# Reading a minibinder's interface with a Zunongwangia IPExxxVDY family protein

The target, an IPExxxVDY family protein from Zunongwangia or possibly one domain of it: MIRFPAINISNPNFNKEEDLTSFLLLDAFIYNDTESYFQEYLNEELFCDSHGKIFKITGKKQPKSIFRKLFFFLPNIYKVELIFEATNEYIILDDLRDFMIERIKTLGYGKFEVKWILELQKAKSYEELILGKQN

The starting 63-residue binder: NGEEVYMTLNMPPEEGIAILSKELKRLIKELKSSGKSDSEKLHIEKKINKVLQMLDYNIKKIQ

A model of the two together, with the target as the first chain:
Amino acid sequence: MIRFPAINISNPNFNKEEDLTSFLLLDAFIYNDTESYFQEYLNEELFCDSHGKIFKITGKKQPKSIFRKLFFFLPNIYKVELIFEATNEYIILDDLRDFMIERIKTLGYGKFEVKWILELQKAKSYEELILGKQN
Amino acid sequence: NGEEVYMTLNMPPEEGIAILSKELKRLIKELKSSGKSDSEKLHIEKKINKVLQMLDYNIKKIQ
Repeated sequence: MIRFPAINISNPNFNKEEDLTSFLLLDAFIYNDTESYFQEYLNEELFCDSHGKIFKITGKKQPKSIFRKLFFFLPNIYKVELIFEATNEYIILDDLRDFMIERIKTLGYGKFEVKWILELQKAKSYEELILGKQN
Repeated sequence: NGEEVYMTLNMPPEEGIAILSKELKRLIKELKSSGKSDSEKLHIEKKINKVLQMLDYNIKKIQ
């Protein structure tokens, strides 16, 4: 069972339109039921979970109506649950750290880059690496 | 921008919601502007999806 937060480790393409939050999953849900979106950004993508285990996205469940009380100012947004398959492979903590530091350097976050890298260097858990913060 | 969205993980949830709501408005305006290709629209939708995930996360922290 995948543990959140989880971070995408399969997308090697870095450009100025990509950012670290584009690779972060805080839970199993997304807010877009469009097939082209799923195929372009999610299907077959590999994620490292909060325990260092590697999962692959293999599908999505039927969309659910979002609870409108919290999102009354938006059009109807479909909440879609992702389906994950365990690869039974793991990534070493220091390897994930190195990967994430390299991703940040490639994306180029200006003055926030230095602070972010310092937090990654200090991180002692997968969760701290994935969130880019202590505790 | 994505840096500011990510930094909402490190601030009080009320402040994070304000930043994320502002970014969501900007992205919706950008998505509705004319002349965008299907590929450009998908990129903006990716960003909107992430902001919505972050909003939900912050709202849950208040509750």

The binder's third helix lies along the target's Thr21 to Tyr41 stretch and reaches its Phe71. The first helix meets target Trp116 and Leu131, and the second touches target Leu74. Every structure and binding change here is computed, not measured. Substitutions are always in the binder, and each step is compared with the working design, the best so far.

## 1. Asn49Asp

Is Asn49Asp expected to raise or lower affinity?

Result: Expected to raise it greatly, so this becomes the working design. In the third helix, Asp49 keeps asparagine's hydrogen bonds to target Tyr37 and the Tyr31 backbone, and adds packing against target Ile30. Binder Glu45 gains a bond to target Asn32, while binder Lys50 loses one to the Thr21 backbone. A carboxylate may accept hydrogen bonds better here than an amide.

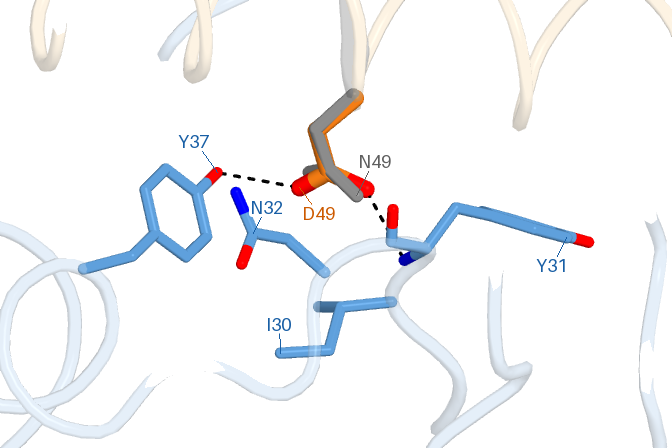
Asn49Asp beside target Ile30, Tyr31, Asn32 and Tyr37, with the old side chain gray, the new one orange and target residues blue. Throughout, dashed lines are the polar contacts of just the one model drawn; the text counts only contacts that most of the models share.

## 2. Lys50Ser/Gln53Phe

Is Lys50Ser/Gln53Phe predicted to be better, worse or a tie?

Result: Far worse, with no reliable placement of the binder. In the working design, Lys50 bonds to the backbone of target Leu24, and Gln53 to that of Leu26 and Phe29. Serine is probably too short, and a phenyl ring cannot make these bonds. Either loss could be responsible.

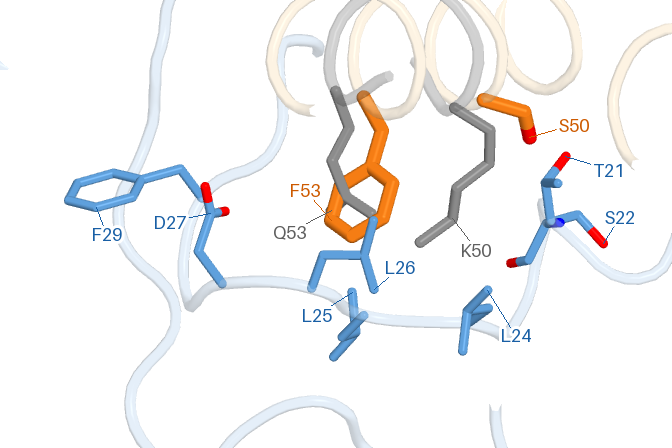
Lys50Ser/Gln53Phe near target Thr21, Ser22, Leu24, Leu26 and Phe29.

## 3. Lys25Tyr/Gln53Leu

Does the model predict that Lys25Tyr/Gln53Leu compromises binding?

Result: Yes, severely, and the complex becomes uncertain. Lys25, in the second helix, had rested against target Phe73. Leucine at 53 is close to glutamine in size but lacks its amide, suggesting that bulk alone cannot serve this loop, though the partner substitution may contribute.

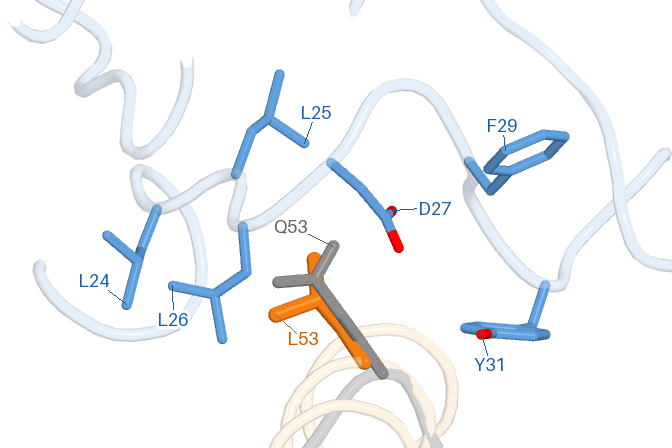
Gln53Leu among target Leu25, Leu26, Phe29 and Tyr31.

## 4. Leu24Pro/Leu55Met

How would a binder carrying Leu24Pro/Leu55Met fare?

Result: Likely worse than the working design. Binder Leu24 covers target Phe71, Phe73 and Leu74, whereas proline reaches only Leu74 and may distort the second helix. Met55 retains leucine's contact with target Phe71, making proline the likelier cause.

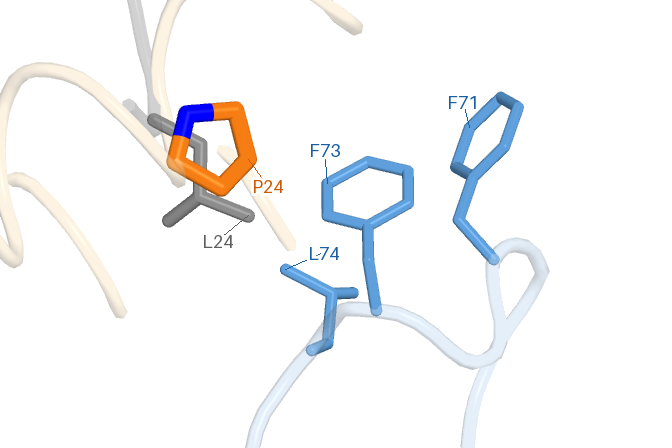
Leu24Pro beside target Phe71, Phe73 and Leu74.

## 5. Asp49Pro

Should Asp49Pro let the binder engage the target more strongly?

Result: No, the prediction is for much weaker binding. Proline lies against target Tyr31 and Asn32 but gives up both of aspartate's hydrogen bonds. It may also strain the third helix. A new salt bridge from binder Lys46 to target Glu40 does not compensate.

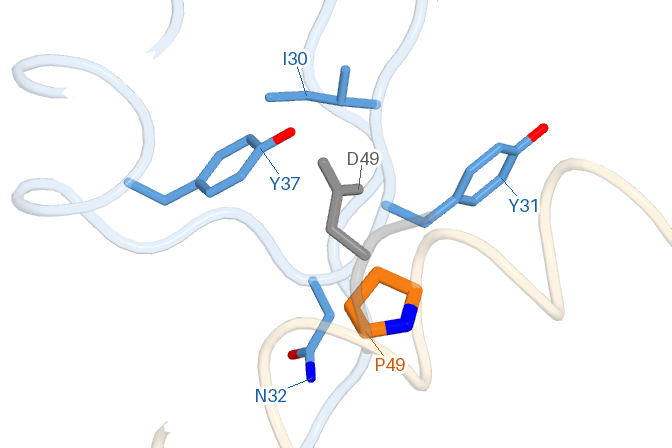
Asp49Pro with target Ile30, Tyr31, Asn32 and Tyr37.

## 6. Leu24Ile/Gln53Lys

Is Leu24Ile/Gln53Lys expected to enhance or reduce affinity?

Result: Expected to reduce it sharply, leaving no trustworthy bound structure. Lysine can donate hydrogen bonds but, unlike glutamine, cannot accept them, which may matter against the target's backbone. Isoleucine also changes the shape facing target Phe71, so the effects cannot be separated.

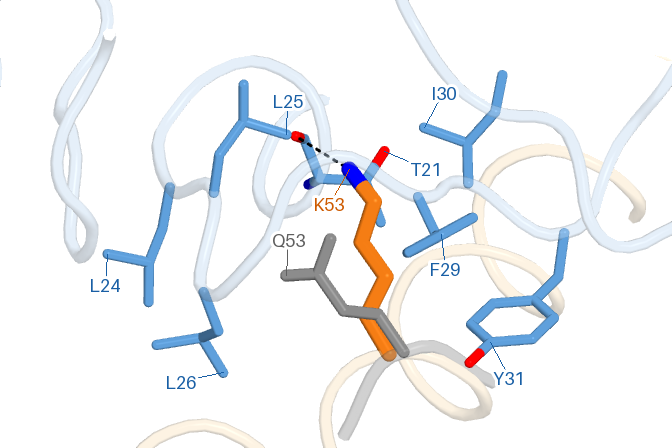
Gln53Lys near target Leu25, Leu26, Phe29 and Tyr31.

## 7. Asp49Ser

Does Asp49Ser come out better, worse or tied in the prediction?

Result: Worse. Serine preserves the bond to the target's Tyr31 backbone but loses the Tyr37 bond and Ile30 packing. It appears too short to bridge the two tyrosines.

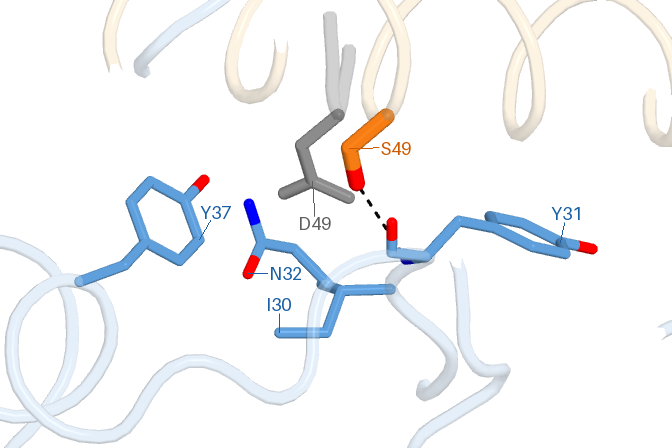
Asp49Ser beside target Ile30, Tyr31, Asn32 and Tyr37.

## 8. Met7Glu/Asp56Ser

Is Met7Glu/Asp56Ser predicted to compromise binding?

Result: No, it stays about level, and the working design stands. Glutamate abandons the first-helix contact of Met7 with target Phe112 and Trp116. In the third helix, Ser56 removes a negative charge near target Asp27 and bonds to target Tyr31. A loss and a gain may cancel, or both may be small.

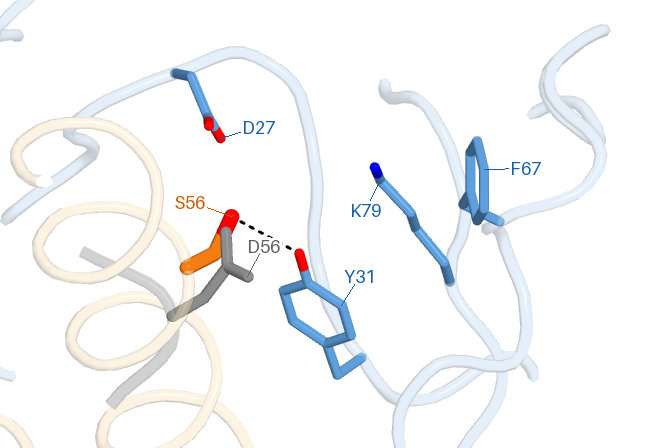
Asp56Ser with target Asp27, Tyr31, Phe67 and Lys79.

## 9. Gly2Asn/Asp56Ser

With Gly2Asn/Asp56Ser, how would the binder compare?

Result: Likely on par, so neither substitution is kept. Near the binder's N-terminus, Asn2 settles against target Asp19, which glycine only grazed. Ser56 again bonds to target Tyr31. This second tie suggests that easing the repulsion from target Asp27 offers little net benefit.

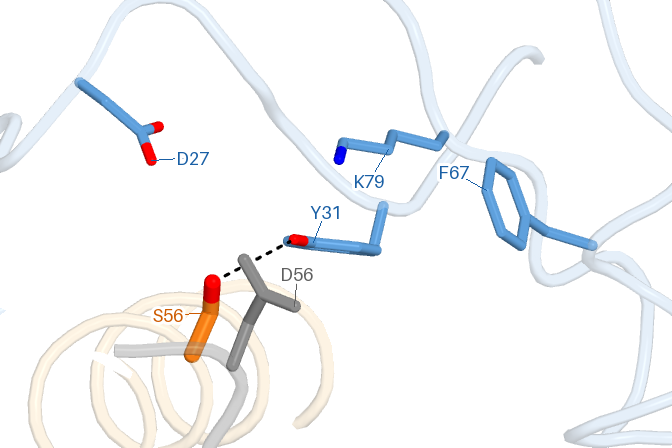
Asp56Ser near target Asp27, Tyr31, Phe67 and Lys79.

## 10. Glu45Lys/Gln53Phe

Is Glu45Lys/Gln53Phe expected to tighten the binder's hold?

Result: No, it is predicted to be far weaker, without a dependable binding position. Lysine reverses the charge of a third-helix residue that bonded to target Asn32, and phenylalanine removes the amide at 53. Every replacement of Gln53 has had this outcome, which implicates it, although none was made alone.

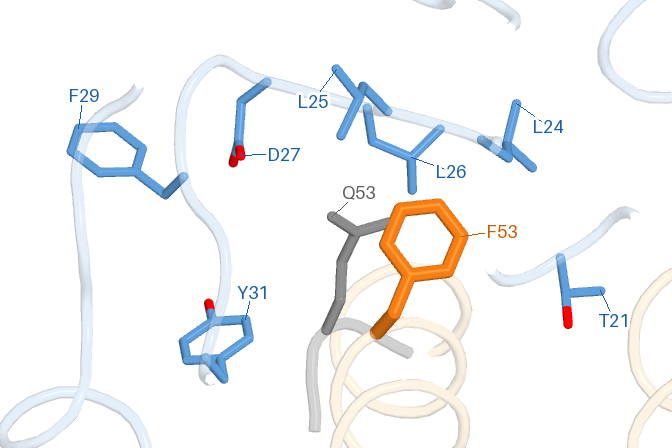
Gln53Phe among target Leu25, Leu26, Phe29 and Tyr31.

## 11. Gly2Ala/Lys47Phe

Should Gly2Ala/Lys47Phe increase or decrease predicted affinity?

Result: It decreases it. Ala2 touches target Asp19. In the third helix, Lys47 had no persistent contact, and its replacement only brushes target Asp19 and Thr21, a polar setting for an aromatic ring. Binder Val5 and Met7 lose packing on target Thr21 and Trp116, respectively. Which substitution causes the decline is unclear.

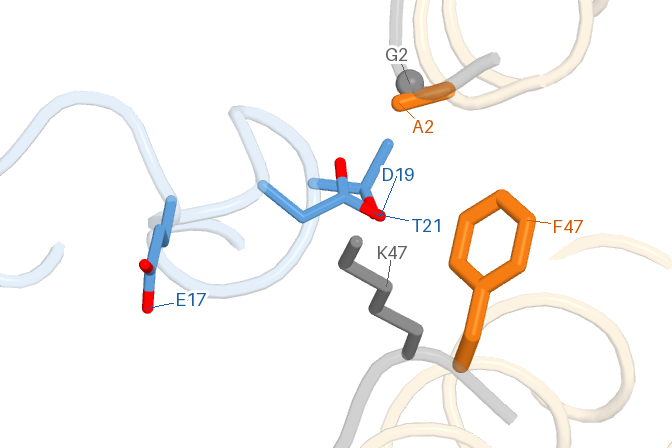
Gly2Ala/Lys47Phe near target Glu17, Asp19 and Thr21.

## 12. His43Asn/Asp49Asn

Would the model call His43Asn/Asp49Asn better, worse or a tie?

Result: Far worse. Position 43, in the third helix, trades packing on target Glu17 for a faint touch on Tyr41. Asn49 keeps both hydrogen bonds, so its contacts explain little. However, it reverses step 1, which isolated the predicted advantage of aspartate.

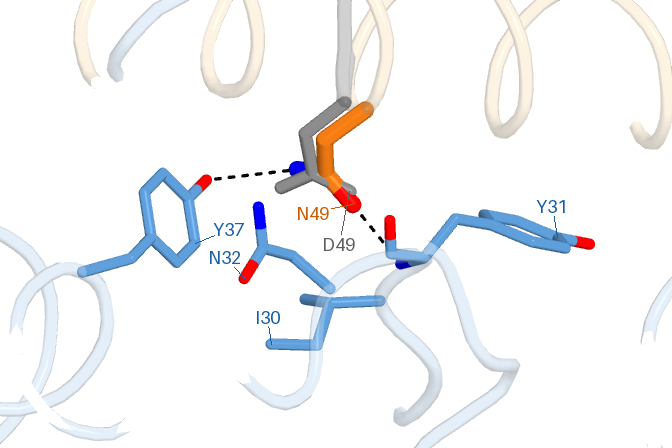
Asp49Asn with target Ile30, Tyr31, Asn32 and Tyr37.

## 13. Lys50Leu

Does Lys50Leu compromise modelled binding?

Result: Yes, it weakens it. Leucine packs against target Thr21 and Leu24 but loses the Ser22 contact and the bond to the Leu24 backbone. The position seems to need lysine's polar tip as well as its long hydrocarbon stem.

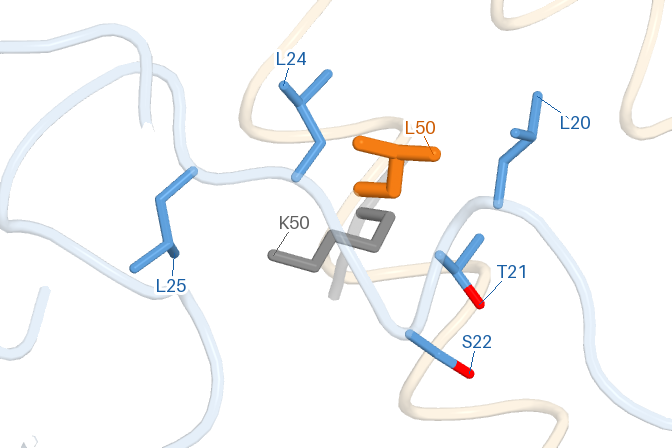
Lys50Leu beside target Thr21, Ser22 and Leu24.

## 14. Leu9Ala

How would Leu9Ala fare against the working design?

Result: Likely worse. From the first helix, Leu9 contacts target Leu26 and Leu131, whereas alanine scarcely reaches Leu131. Lost hydrophobic packing is the probable cost, despite new hydrogen bonds elsewhere.

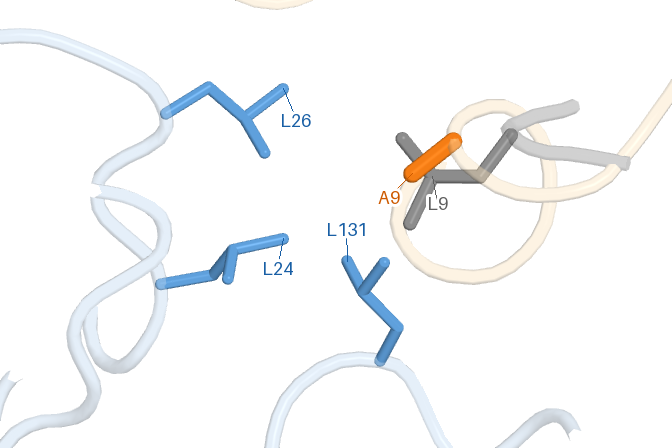
Leu9Ala with target Leu24, Leu26 and Leu131.

## 15. Glu3Met

Will Glu3Met make the predicted interaction stronger?

Result: No, it is about as strong and is not kept. In the N-terminal loop, methionine retains packing on target Tyr109 and Phe112 and adds Trp116, but gives up a bond to the Phe112 backbone. Binder Met7 loses its own Trp116 contact, so one methionine may simply displace the other.

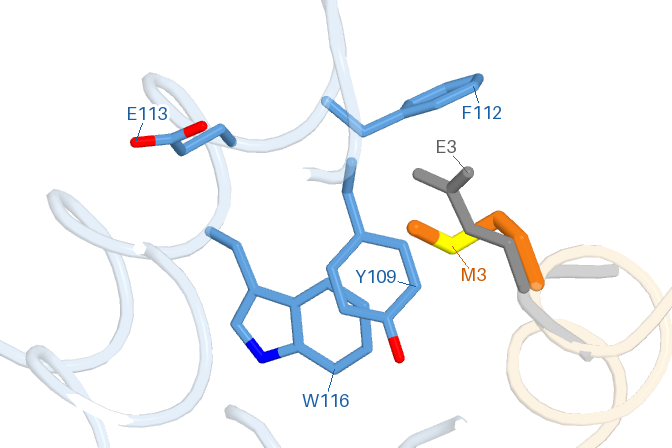
Glu3Met near target Tyr109, Phe112, Glu113 and Trp116.

## 16. Glu4Lys/Lys46His

Is Glu4Lys/Lys46His expected to strengthen or weaken binding?

Result: Expected to strengthen it, and both substitutions join the working design. In the third helix, His46 keeps lysine's packing on target Ser22, Tyr37 and Tyr41 and adds hydrogen bonds to Tyr37 and the Ser22 backbone. Binder His43 also gains a bond to target Tyr41. Neither residue at loop position 4 makes a lasting contact, so His46 is the more visible explanation, though it is not tested alone.

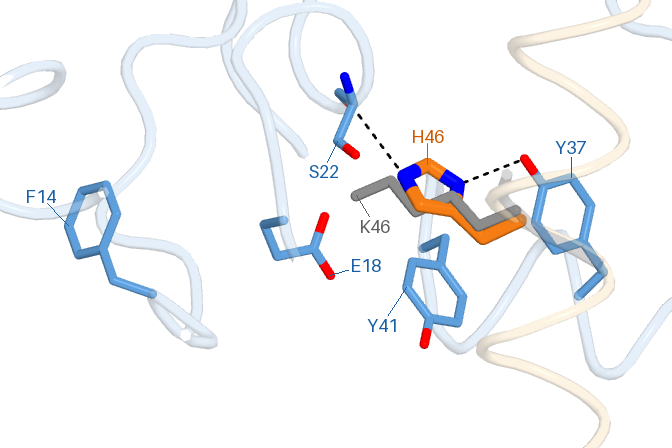
Lys46His among target Glu18, Ser22, Tyr37 and Tyr41.

## 17. Lys25Glu/Lys32Gln

Is the prediction for Lys25Glu/Lys32Gln better, worse or a tie?

Result: Better, and both are kept. Neither new second-helix residue holds a target contact, and Lys32 had only grazed target Phe73. Elsewhere, binder Lys4 now bonds to the backbone of target Glu18 and Gly108 and packs against Tyr109. The altered charge may shift how the binder sits, but local contacts do not explain the gain.

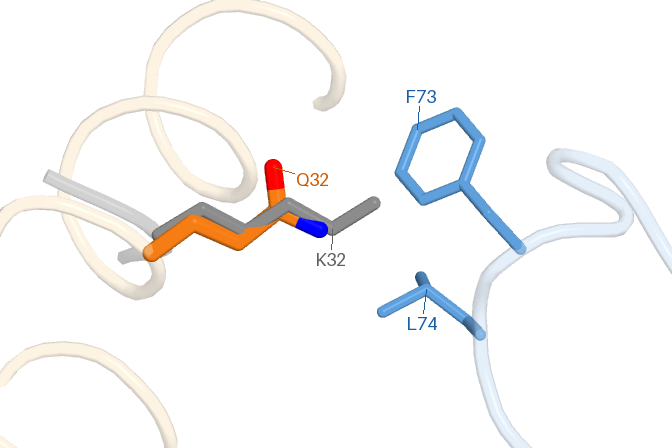
Lys32Gln near target Phe73 and Leu74.

## The best design

The best design carries Glu4Lys/Lys25Glu/Lys32Gln/Lys46His/Asp at 49 from step 1, and is predicted to bind far better than the start, with a confidently modelled interface.

Its sequence: NGEKVYMTLNMPPEEGIAILSKELERLIKELQSSGKSDSEKLHIEHKIDKVLQMLDYNIKKIQ

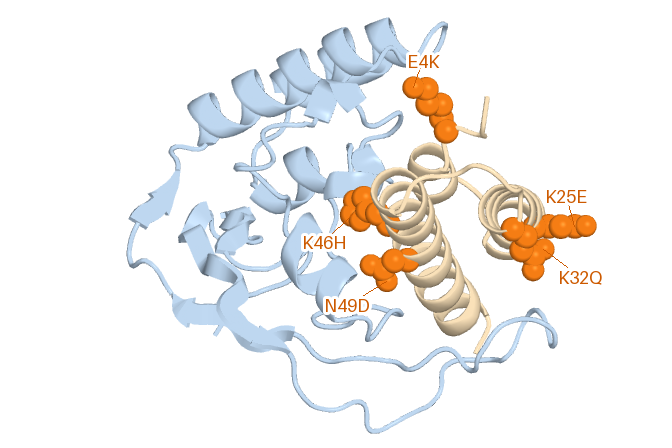
The whole final complex, with the target pale blue, the binder pale orange and side chains that differ from the start as orange spheres.

## What this target wants

The predictions favor a third helix that hydrogen-bonds to the target's exposed loop backbone. They prefer aspartate at binder position 49, bridging target Tyr31 and Tyr37, and lysine at 50, reaching the target's Leu24 backbone. Paired substitutions also support glutamine at 53 and histidine at 46.

Around this polar center, they favor leucine at binder positions 9 and 24, against target Leu131 and Phe71 respectively. Binder Tyr6 packs on target Trp116 and Leu131 but was never varied. Positions 3 and 56 appear more tolerant, and the changes at 4, 25 and 32 are supported only in pairs.

The predictions argue against proline in the contacting helices, shortening binder Leu9 or Asp49, neutralizing Asp49, and exchanging the polar ends of binder Lys50 or Gln53 for hydrophobic bulk.